Editing a minibinder against an AlwI family restriction endonuclease

The target is an AlwI family type II restriction endonuclease from Brachyspira aalborgi.

Target sequence: MEELKILASLSNAKSKYDIPEPLRLEYLLALILGKKYGIKKLYSNLIYNENGIPLSYAPAGKIDLEYQDFLFEATMIKNRNQQLNSETTSIARHMKESKDKRQEDLRTMLVAPYIHWDVALFFKFCAKEFESKIAPITISKFIELIENSPNFIDFQINFDNFVKQLLIEQTQNYIDSINFN

Starting binder: MSLEELTDEQMEKVINHLPPSIREDIRSFLEAASESGSSGDEAKEEVNNLLIHILDFMAEYYGEEVLDKILN

Backbone model:
Amino acid sequence: MEELKILASLSNAKSKYDIPEPLRLEYLLALILGKKYGIKKLYSNLIYNENGIPLSYAPAGKIDLEYQDFLFEATMIKNRNQQLNSETTSIARHMKESKDKRQEDLRTMLVAPYIHWDVALFFKFCAKEFESKIAPITISKFIELIENSPNFIDFQINFDNFVKQLLIEQTQNYIDSINFN
Amino acid sequence: MSLEELTDEQMEKVINHLPPSIREDIRSFLEAASESGSSGDEAKEEVNNLLIHILDFMAEYYGEEVLDKILN
């Protein structure tokens, strides 16, 4: 899958490359999920062509991807303060909407090139305080999820293992495991 | 709430309100920074900012009155 090769080029923690126009990280994730699991359309701010393929010229701003009980958040932000500031409002909105609308275990995944300690601890707090299936992972771990999950049920189960790891381990050990393999 | 920085007393109150494993993570982080010869002030500033984000999040979900219960 060509999109996984593009992701692999972004997974290096030392990489300073942004996703080339017209590809955004959220769009790339949507394409990969769609191709792997046969999803024709994801809920998002993206504009779709008549075949259900996302277009790269979607409006600026944060793009939310949703499929079944999964919410996907993505950022190329590597700066610590920017990463924390950018993600807190998104998490609050998604968890509030989940609690108001479904009363089910809604899964929330953040995908980024690198995850800082304070961001991971904030996610851990949200997971414990609200008993929610929420975790941050790196691009490299998202690639592993896709490669090791032949169907979407396996993808859900493998993501739940990251949530369990986040909750059980000291946060420094969690970020070491996802940032460095 | 419009907090830019928590006092040491406020930080302790917020930390004590958090789930035990979160509290343990924060205290271990601060202790490690102090012992390593790294600036304890820098680590303390990072924790302060994180706690402000947690408080803002709790105010969003529980209403702003929860902040008075935690800090006072």

All structures and binding effects described here are computed predictions, and none has been measured.

Does changing the binder's phenylalanine 29 to tyrosine and glutamate 46 to isoleucine compromise recognition of the target? No, predicted recognition improves. In helix 3, Glu46 forms a salt bridge with the target's Arg80, whereas Ile46 lies against Arg80, Trp117 and Asp118. Covering this patch and removing an acid near Asp118 may outweigh the lost bridge. In helix 2, either ring at 29 rests on the target's Trp117. The edits' shares are unresolved, and both carry forward in the template, the best design so far.

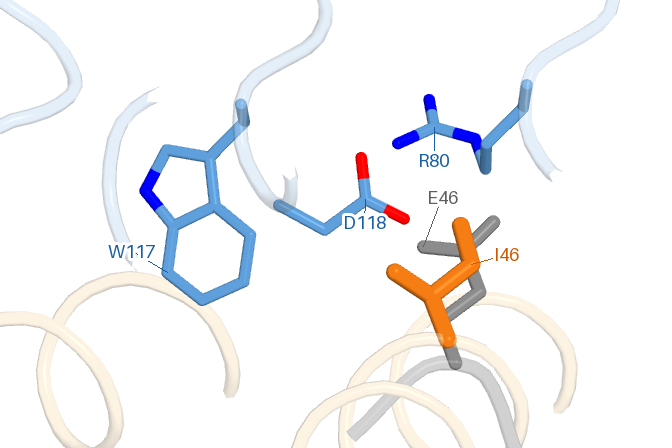
Glutamate 46 to isoleucine beside the target's Arg80, Trp117 and Asp118, with the old side chain gray, the new one orange and target residues blue. Here and below, any dashes link polar atoms that lie close in one sampled model; only those that persist from model to model count as bonds in the text.

Is a candidate with phenylalanine 57 to valine and leucine 67 to valine a stronger or weaker binder than the template? Neither, it is predicted to be about on par, and the template stays. Val57, in helix 3, keeps the ring's contacts with the target's Ala92, Phe122, Cys126 and Phe130 and adds Phe125, so a smaller hydrophobe seems sufficient. Position 67, in helix 4, has no lasting target contact in either form.

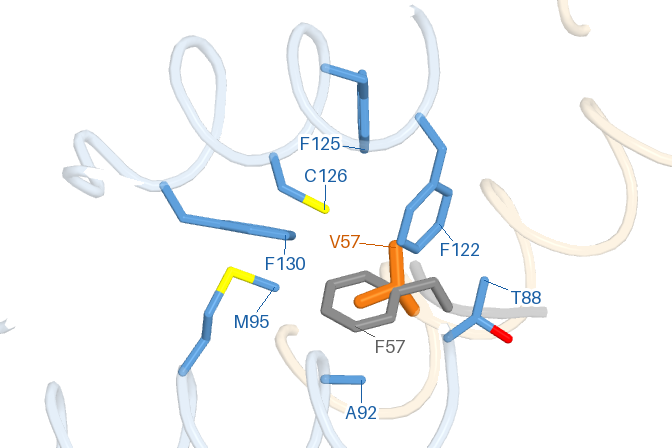
Phenylalanine 57 to valine among the target's Ala92, Phe122, Phe125, Cys126 and Phe130.

Is it harmful or helpful to change isoleucine 22 to valine, aspartate 25 to glutamate, phenylalanine 57 to tyrosine and tyrosine 62 to valine? Neither, by prediction, so the template stands. In helix 2, Val22 lets go of the target's Phe125 and Lys128, while Glu25 preserves the salt bridge to Lys124 and hydrogen bonds to Thr171. Tyr57 fills the same hydrophobic site. Val62, in helix 3, still meets the target's Phe130 but loses a hydrogen bond to Glu129, which appears dispensable here.

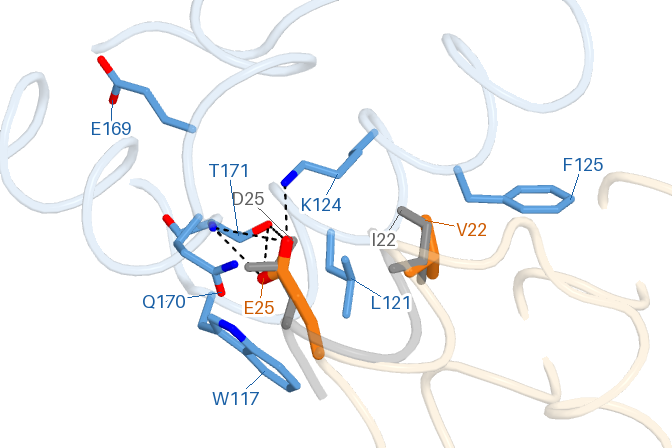
Aspartate 25 to glutamate and isoleucine 22 to valine near the target's Leu121, Lys124, Phe125 and Thr171.

Is there any binding penalty from isoleucine 26 to methionine, phenylalanine 57 to asparagine, methionine 58 to isoleucine and tyrosine 62 to leucine? Yes, a large predicted one, and the edits are dropped. Met26 in helix 2 and Ile58 in helix 3 keep their respective target partners, Leu121 and Phe125. Asn57, however, retains only the target's Phe122, and Leu62 leaves Phe130 and merely grazes Glu129. A polar amide in the hydrophobic site at 57 is a plausible cause, though it is not isolated.

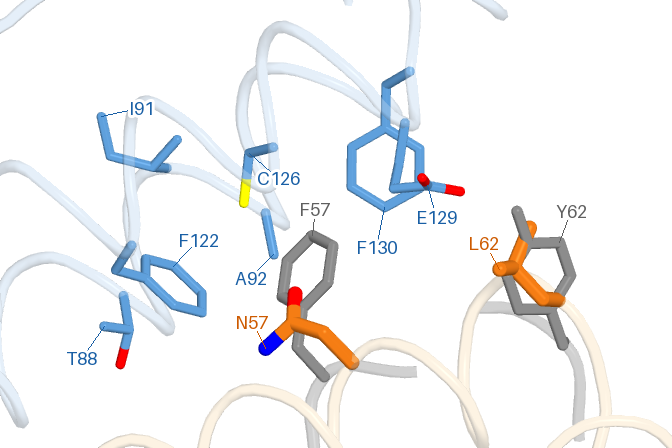
Phenylalanine 57 to asparagine and tyrosine 62 to leucine near the target's Phe122, Cys126, Glu129 and Phe130.

True or false: relative to the template, proline 19 to tyrosine with leucine 50 to isoleucine would favor binding. False; predicted binding is essentially unaffected, and the template remains. Tyr19, in the loop before helix 2, trades the target's Phe125 for Lys128 and a hydrogen bond to Glu129. Ile50, in helix 3, trades the target's Trp117 for Leu84 while keeping Asp118, Leu121 and Phe122. These look like even exchanges.

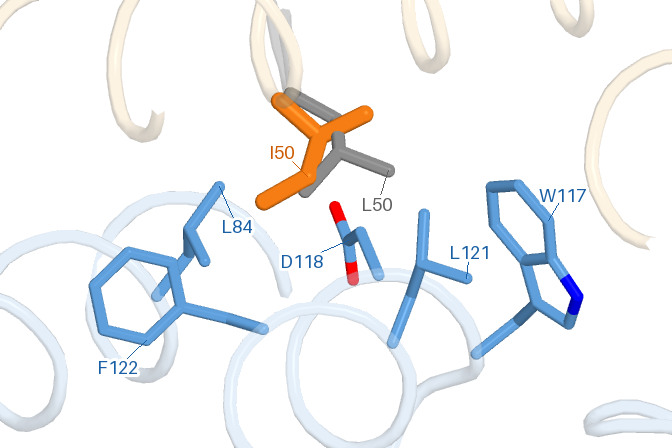
Leucine 50 to isoleucine among the target's Leu84, Trp117, Asp118, Leu121 and Phe122.

Does binding survive isoleucine 22 to valine and tyrosine 29 to phenylalanine intact? Yes, it is modelled as intact, without a gain that would replace the template. Val22 loses the target's Lys128 but holds Leu121, Lys124 and Phe125, and Phe29 still rests on Trp117. The hydroxyl at 29 seems to matter little, which points to the binder's Ile46 as the likelier source of the earlier gain.

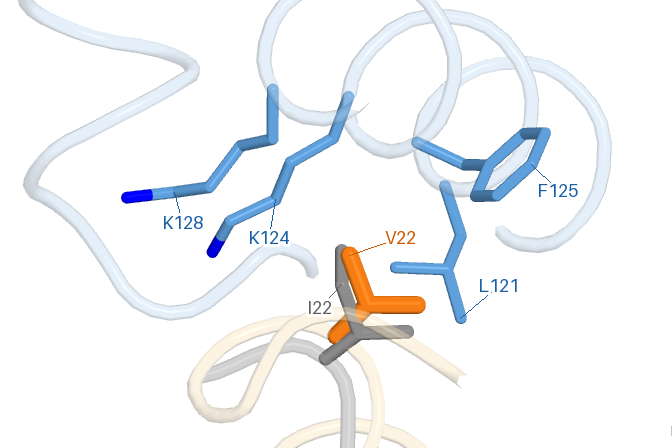
Isoleucine 22 to valine beside the target's Leu121, Lys124, Phe125 and Lys128.

Do leucine 18 to lysine, proline 19 to asparagine, serine 21 to proline and histidine 53 to asparagine compromise recognition? Yes, predicted recognition is severely compromised, and the template is kept. In the template, loop residues Leu18 and Pro19 cover the target's Phe125, and Ser21 in helix 2 hydrogen bonds to Lys128. The binder's His53, in helix 3, touches the target's Leu84 and Phe122 and hydrogen bonds to Asn85. The candidate cannot be placed reliably on the target, so its contacts are unknown. Losing nonpolar cover for Phe125 is only one possible cause.

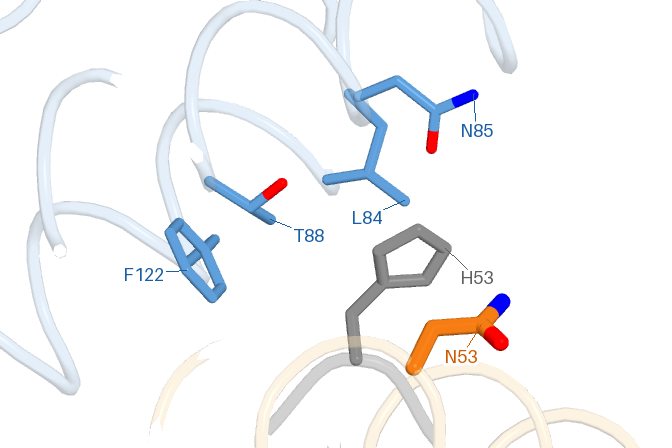
Histidine 53 to asparagine, with the target's Leu84, Asn85, Thr88 and Phe122.

Is the candidate with tyrosine 29 to phenylalanine and methionine 58 to leucine stronger or weaker than the template? Neither, the two are computed to be about level, and neither edit is adopted. Phe29 stays on the target's Trp117 and Leu58 on Phe125, so similar side chains apparently do the same jobs.

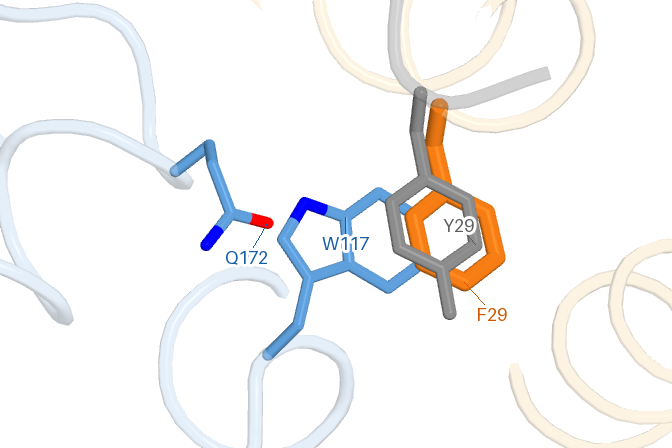
Tyrosine 29 to phenylalanine near the target's Trp117 and Gln172.

Is leucine 18 to tyrosine with phenylalanine 57 to glycine harmful or helpful? Harmful, the prediction suggests, so both are set aside. Tyr18 still meets the target's Phe125, but Gly57 loses Phe122 and Cys126 and only brushes Ala92 and Phe130. Glycine probably leaves the hydrophobic site empty and may loosen helix 3, although the edit at 18 could contribute.

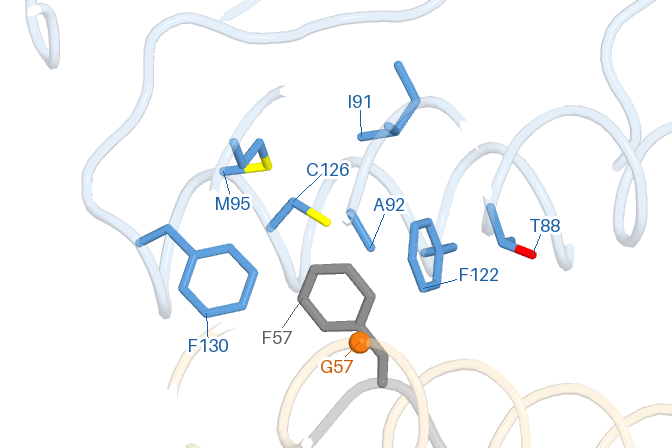
Phenylalanine 57 to glycine near the target's Ala92, Phe122, Cys126 and Phe130.

Is there any penalty from isoleucine 22 to valine, histidine 53 to lysine, glutamate 60 to tyrosine and valine 66 to glutamate? None; they bring a predicted bonus, and all four enter the template. Lys53 keeps the target's Leu84 and Phe122, reaches Thr89 and hydrogen bonds to the backbone of Asn85. In helix 3, Glu60 has no steady partner, whereas Tyr60 lies along the target's Arg93 and Lys96 and hydrogen bonds to Glu97. Its ring suits those long side chains, and its hydroxyl suits the acid. Val22 again gives up the target's Lys128, and position 66, in helix 4, stays off the interface. Positions 53 and 60 are the likely contributors, but neither is tested alone.

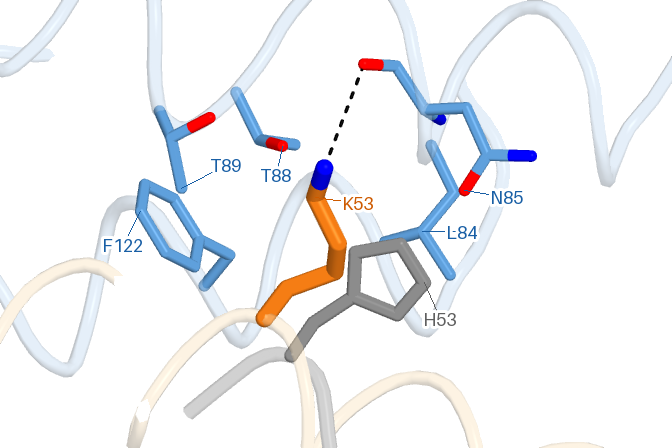
Histidine 53 to lysine beside the target's Leu84, Asn85, Thr89 and Phe122.

True or false: lysine 53 to arginine with tyrosine 61 to histidine would favor binding over the new template. False; binding is expected to stay about the same, and the template holds. Arg53 keeps the target's Leu84 and Phe122 and replaces the bond to Asn85 with a backbone hydrogen bond involving Thr89. His61, in helix 3, touches the target's Lys96 and Phe130 as tyrosine does. A long base at 53 and a ring at 61 seem to be enough.

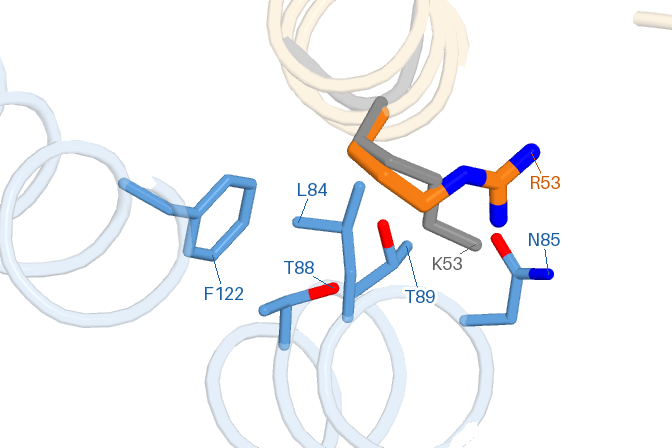
Lysine 53 to arginine beside the target's Leu84, Asn85, Thr89 and Phe122.

Does binding survive serine 28 to lysine and leucine 50 to alanine intact? Yes, in the model it does, and the template is unchanged. Lys28, in helix 2, firms up a faint contact with the target's Gln170. Ala50 loses the target's Trp117, Leu121 and Phe122, retaining only Asp118. The contacts do not explain why so much loss costs so little.

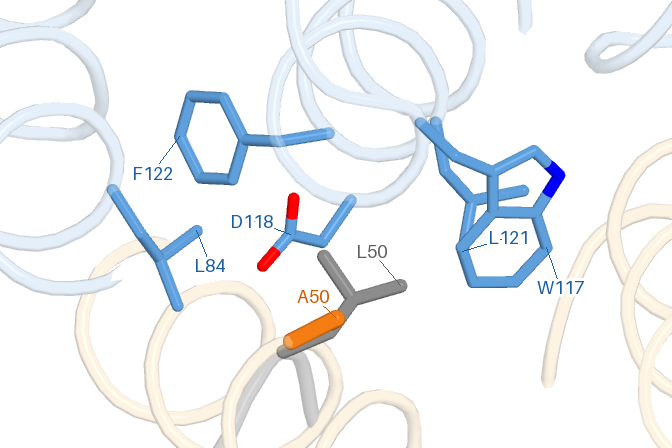
Leucine 50 to alanine near the target's Trp117, Asp118, Leu121 and Phe122.

Do proline 19 to glutamine, aspartate 25 to histidine, tyrosine 29 to methionine and lysine 53 to leucine compromise recognition? Yes, predicted recognition falls sharply, and none is kept. His25 still hydrogen bonds to the target's Thr171 but loses the salt bridge to Lys124. Gln19 leaves the target's Phe125, and Leu53 cannot bond to Asn85. Met29 stays on the target's Trp117, while the binder's Val47 and Leu50 slip off it. The lost bridge is a reasonable suspect, since glutamate preserves it in a tolerated candidate, but the damage may be shared.

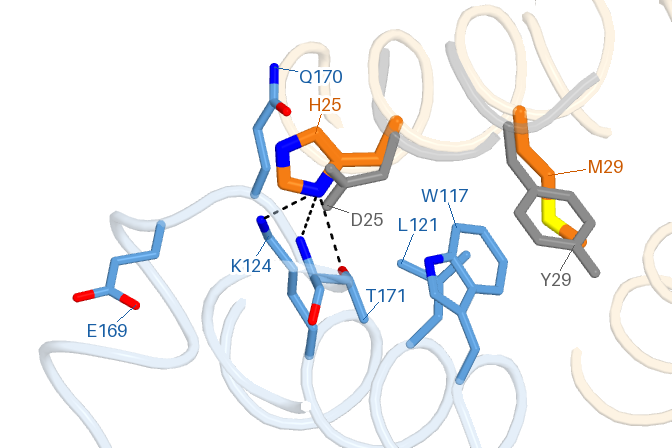
Aspartate 25 to histidine and tyrosine 29 to methionine near the target's Trp117, Leu121, Lys124 and Thr171.

Is the candidate with leucine 18 to histidine and serine 21 to glutamine a stronger or weaker binder? Weaker, as predicted, so the template stays. Gln21 turns a glancing contact with the target's Lys128 into a hydrogen bond, and His18 remains on Phe125, so the contacts show no obvious cause. Perhaps that nonpolar ring prefers leucine, since every candidate replacing the binder's Leu18 fares worse, though always alongside other edits.

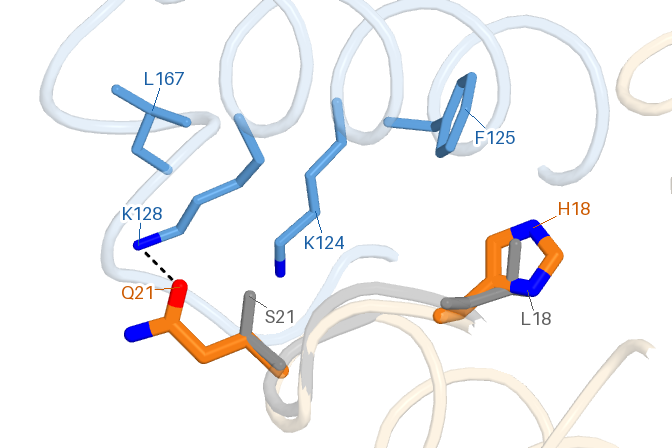
Serine 21 to glutamine and leucine 18 to histidine near the target's Lys124, Phe125 and Lys128.

Is tyrosine 29 to phenylalanine with leucine 50 to arginine harmful or helpful? Very harmful, by prediction, and the pair is discarded. Phe29 keeps the target's Trp117 and is tolerated in other candidates, which implicates Arg50. It gains a salt bridge to the target's Asp118 but approaches the like charge of Arg80 and loses Trp117, Leu121 and Phe122. The binder's Ile46 also loses its contacts. Because alanine is tolerated at 50, the intruding charge and bulk probably matter more than the missing leucine.

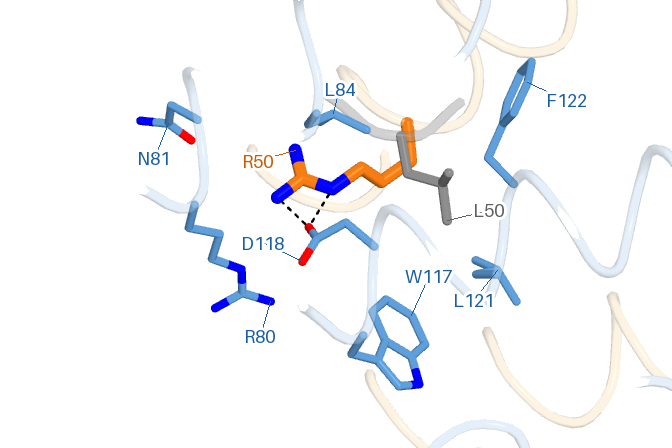
Leucine 50 to arginine among the target's Arg80, Leu84, Trp117, Asp118, Leu121 and Phe122.

Is there any penalty from proline 19 to methionine and serine 21 to glutamate? None is predicted, and no bonus either, so the template remains. Met19 keeps the target's Lys128 but leaves Phe125, while Glu21 forms a salt bridge with Lys128. The changes may cancel, or a bridge at the interface's edge may be worth little against water.

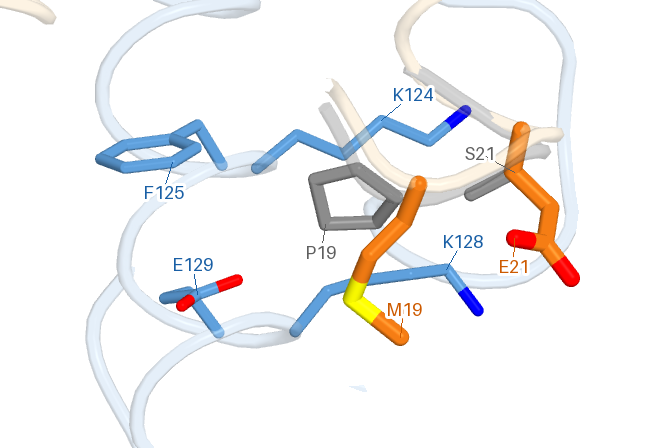
Proline 19 to methionine and serine 21 to glutamate near the target's Phe125 and Lys128.

True or false: serine 2 to asparagine, serine 21 to glycine, serine 28 to alanine and phenylalanine 57 to valine would favor binding. False; modelled binding hardly moves, and the template is retained. Position 2, in the opening loop, has no steady target contact. Gly21 skims the target's Lys124 and Lys128 as serine does, and Ala28 gives up only a faint touch on Gln170. Val57 loses the target's Ala92, Arg93 and Cys126 but meets Phe122, Phe125 and Phe130, again suggesting that a modest hydrophobe suffices.

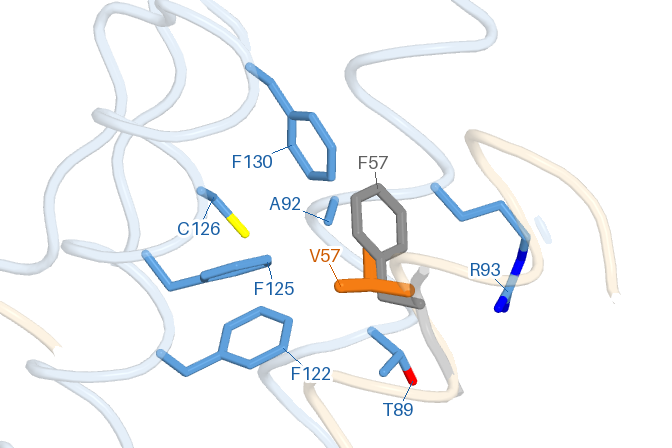
Phenylalanine 57 to valine near the target's Ala92, Phe122, Phe125, Cys126 and Phe130.

The best design overall is this template, which has a confidently modelled interface and is predicted to bind better than the start. It carries isoleucine 22 to valine, phenylalanine 29 to tyrosine, glutamate 46 to isoleucine, histidine 53 to lysine, glutamate 60 to tyrosine and valine 66 to glutamate.

Final binder: MSLEELTDEQMEKVINHLPPSVREDIRSYLEAASESGSSGDEAKEIVNNLLIKILDFMAYYYGEEELDKILN

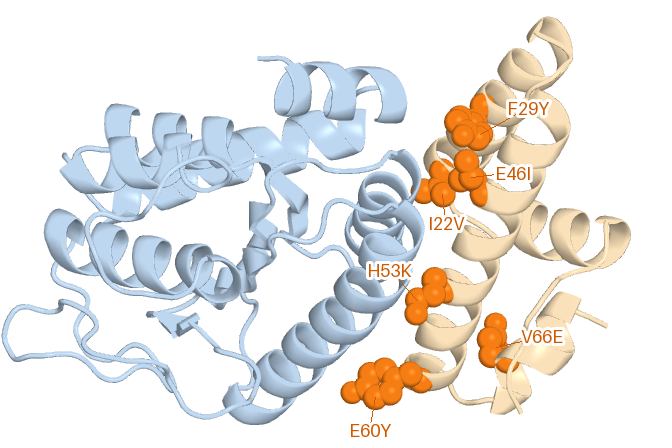
The whole final complex, with the target pale blue, the binder pale orange and side chains that differ from the start as orange spheres.

The predictions favor a binder that covers the target's Trp117, Leu121, Phe122, Phe125 and Phe130 with largely nonpolar side chains. On the binder, that means leucine at 18, hydrophobes at 22, 26, 54 and 58, an aromatic ring at 29, isoleucine at 46, a nonpolar residue at 50, and phenylalanine, tyrosine or valine at 57. Around this core they favor an acid at 25 for the target's Lys124, lysine or arginine at 53 near its Asn85 and Thr89, and tyrosine at 60 for its Arg93, Lys96 and Glu97. Extra polar bonds from binder positions 19 and 21 show no net benefit. With the caution that these edits all come in groups, the predictions argue against arginine at 50, glycine or asparagine at 57, removing the charge at 25 or 53 from the final design, and polar replacements for the binder's Leu18.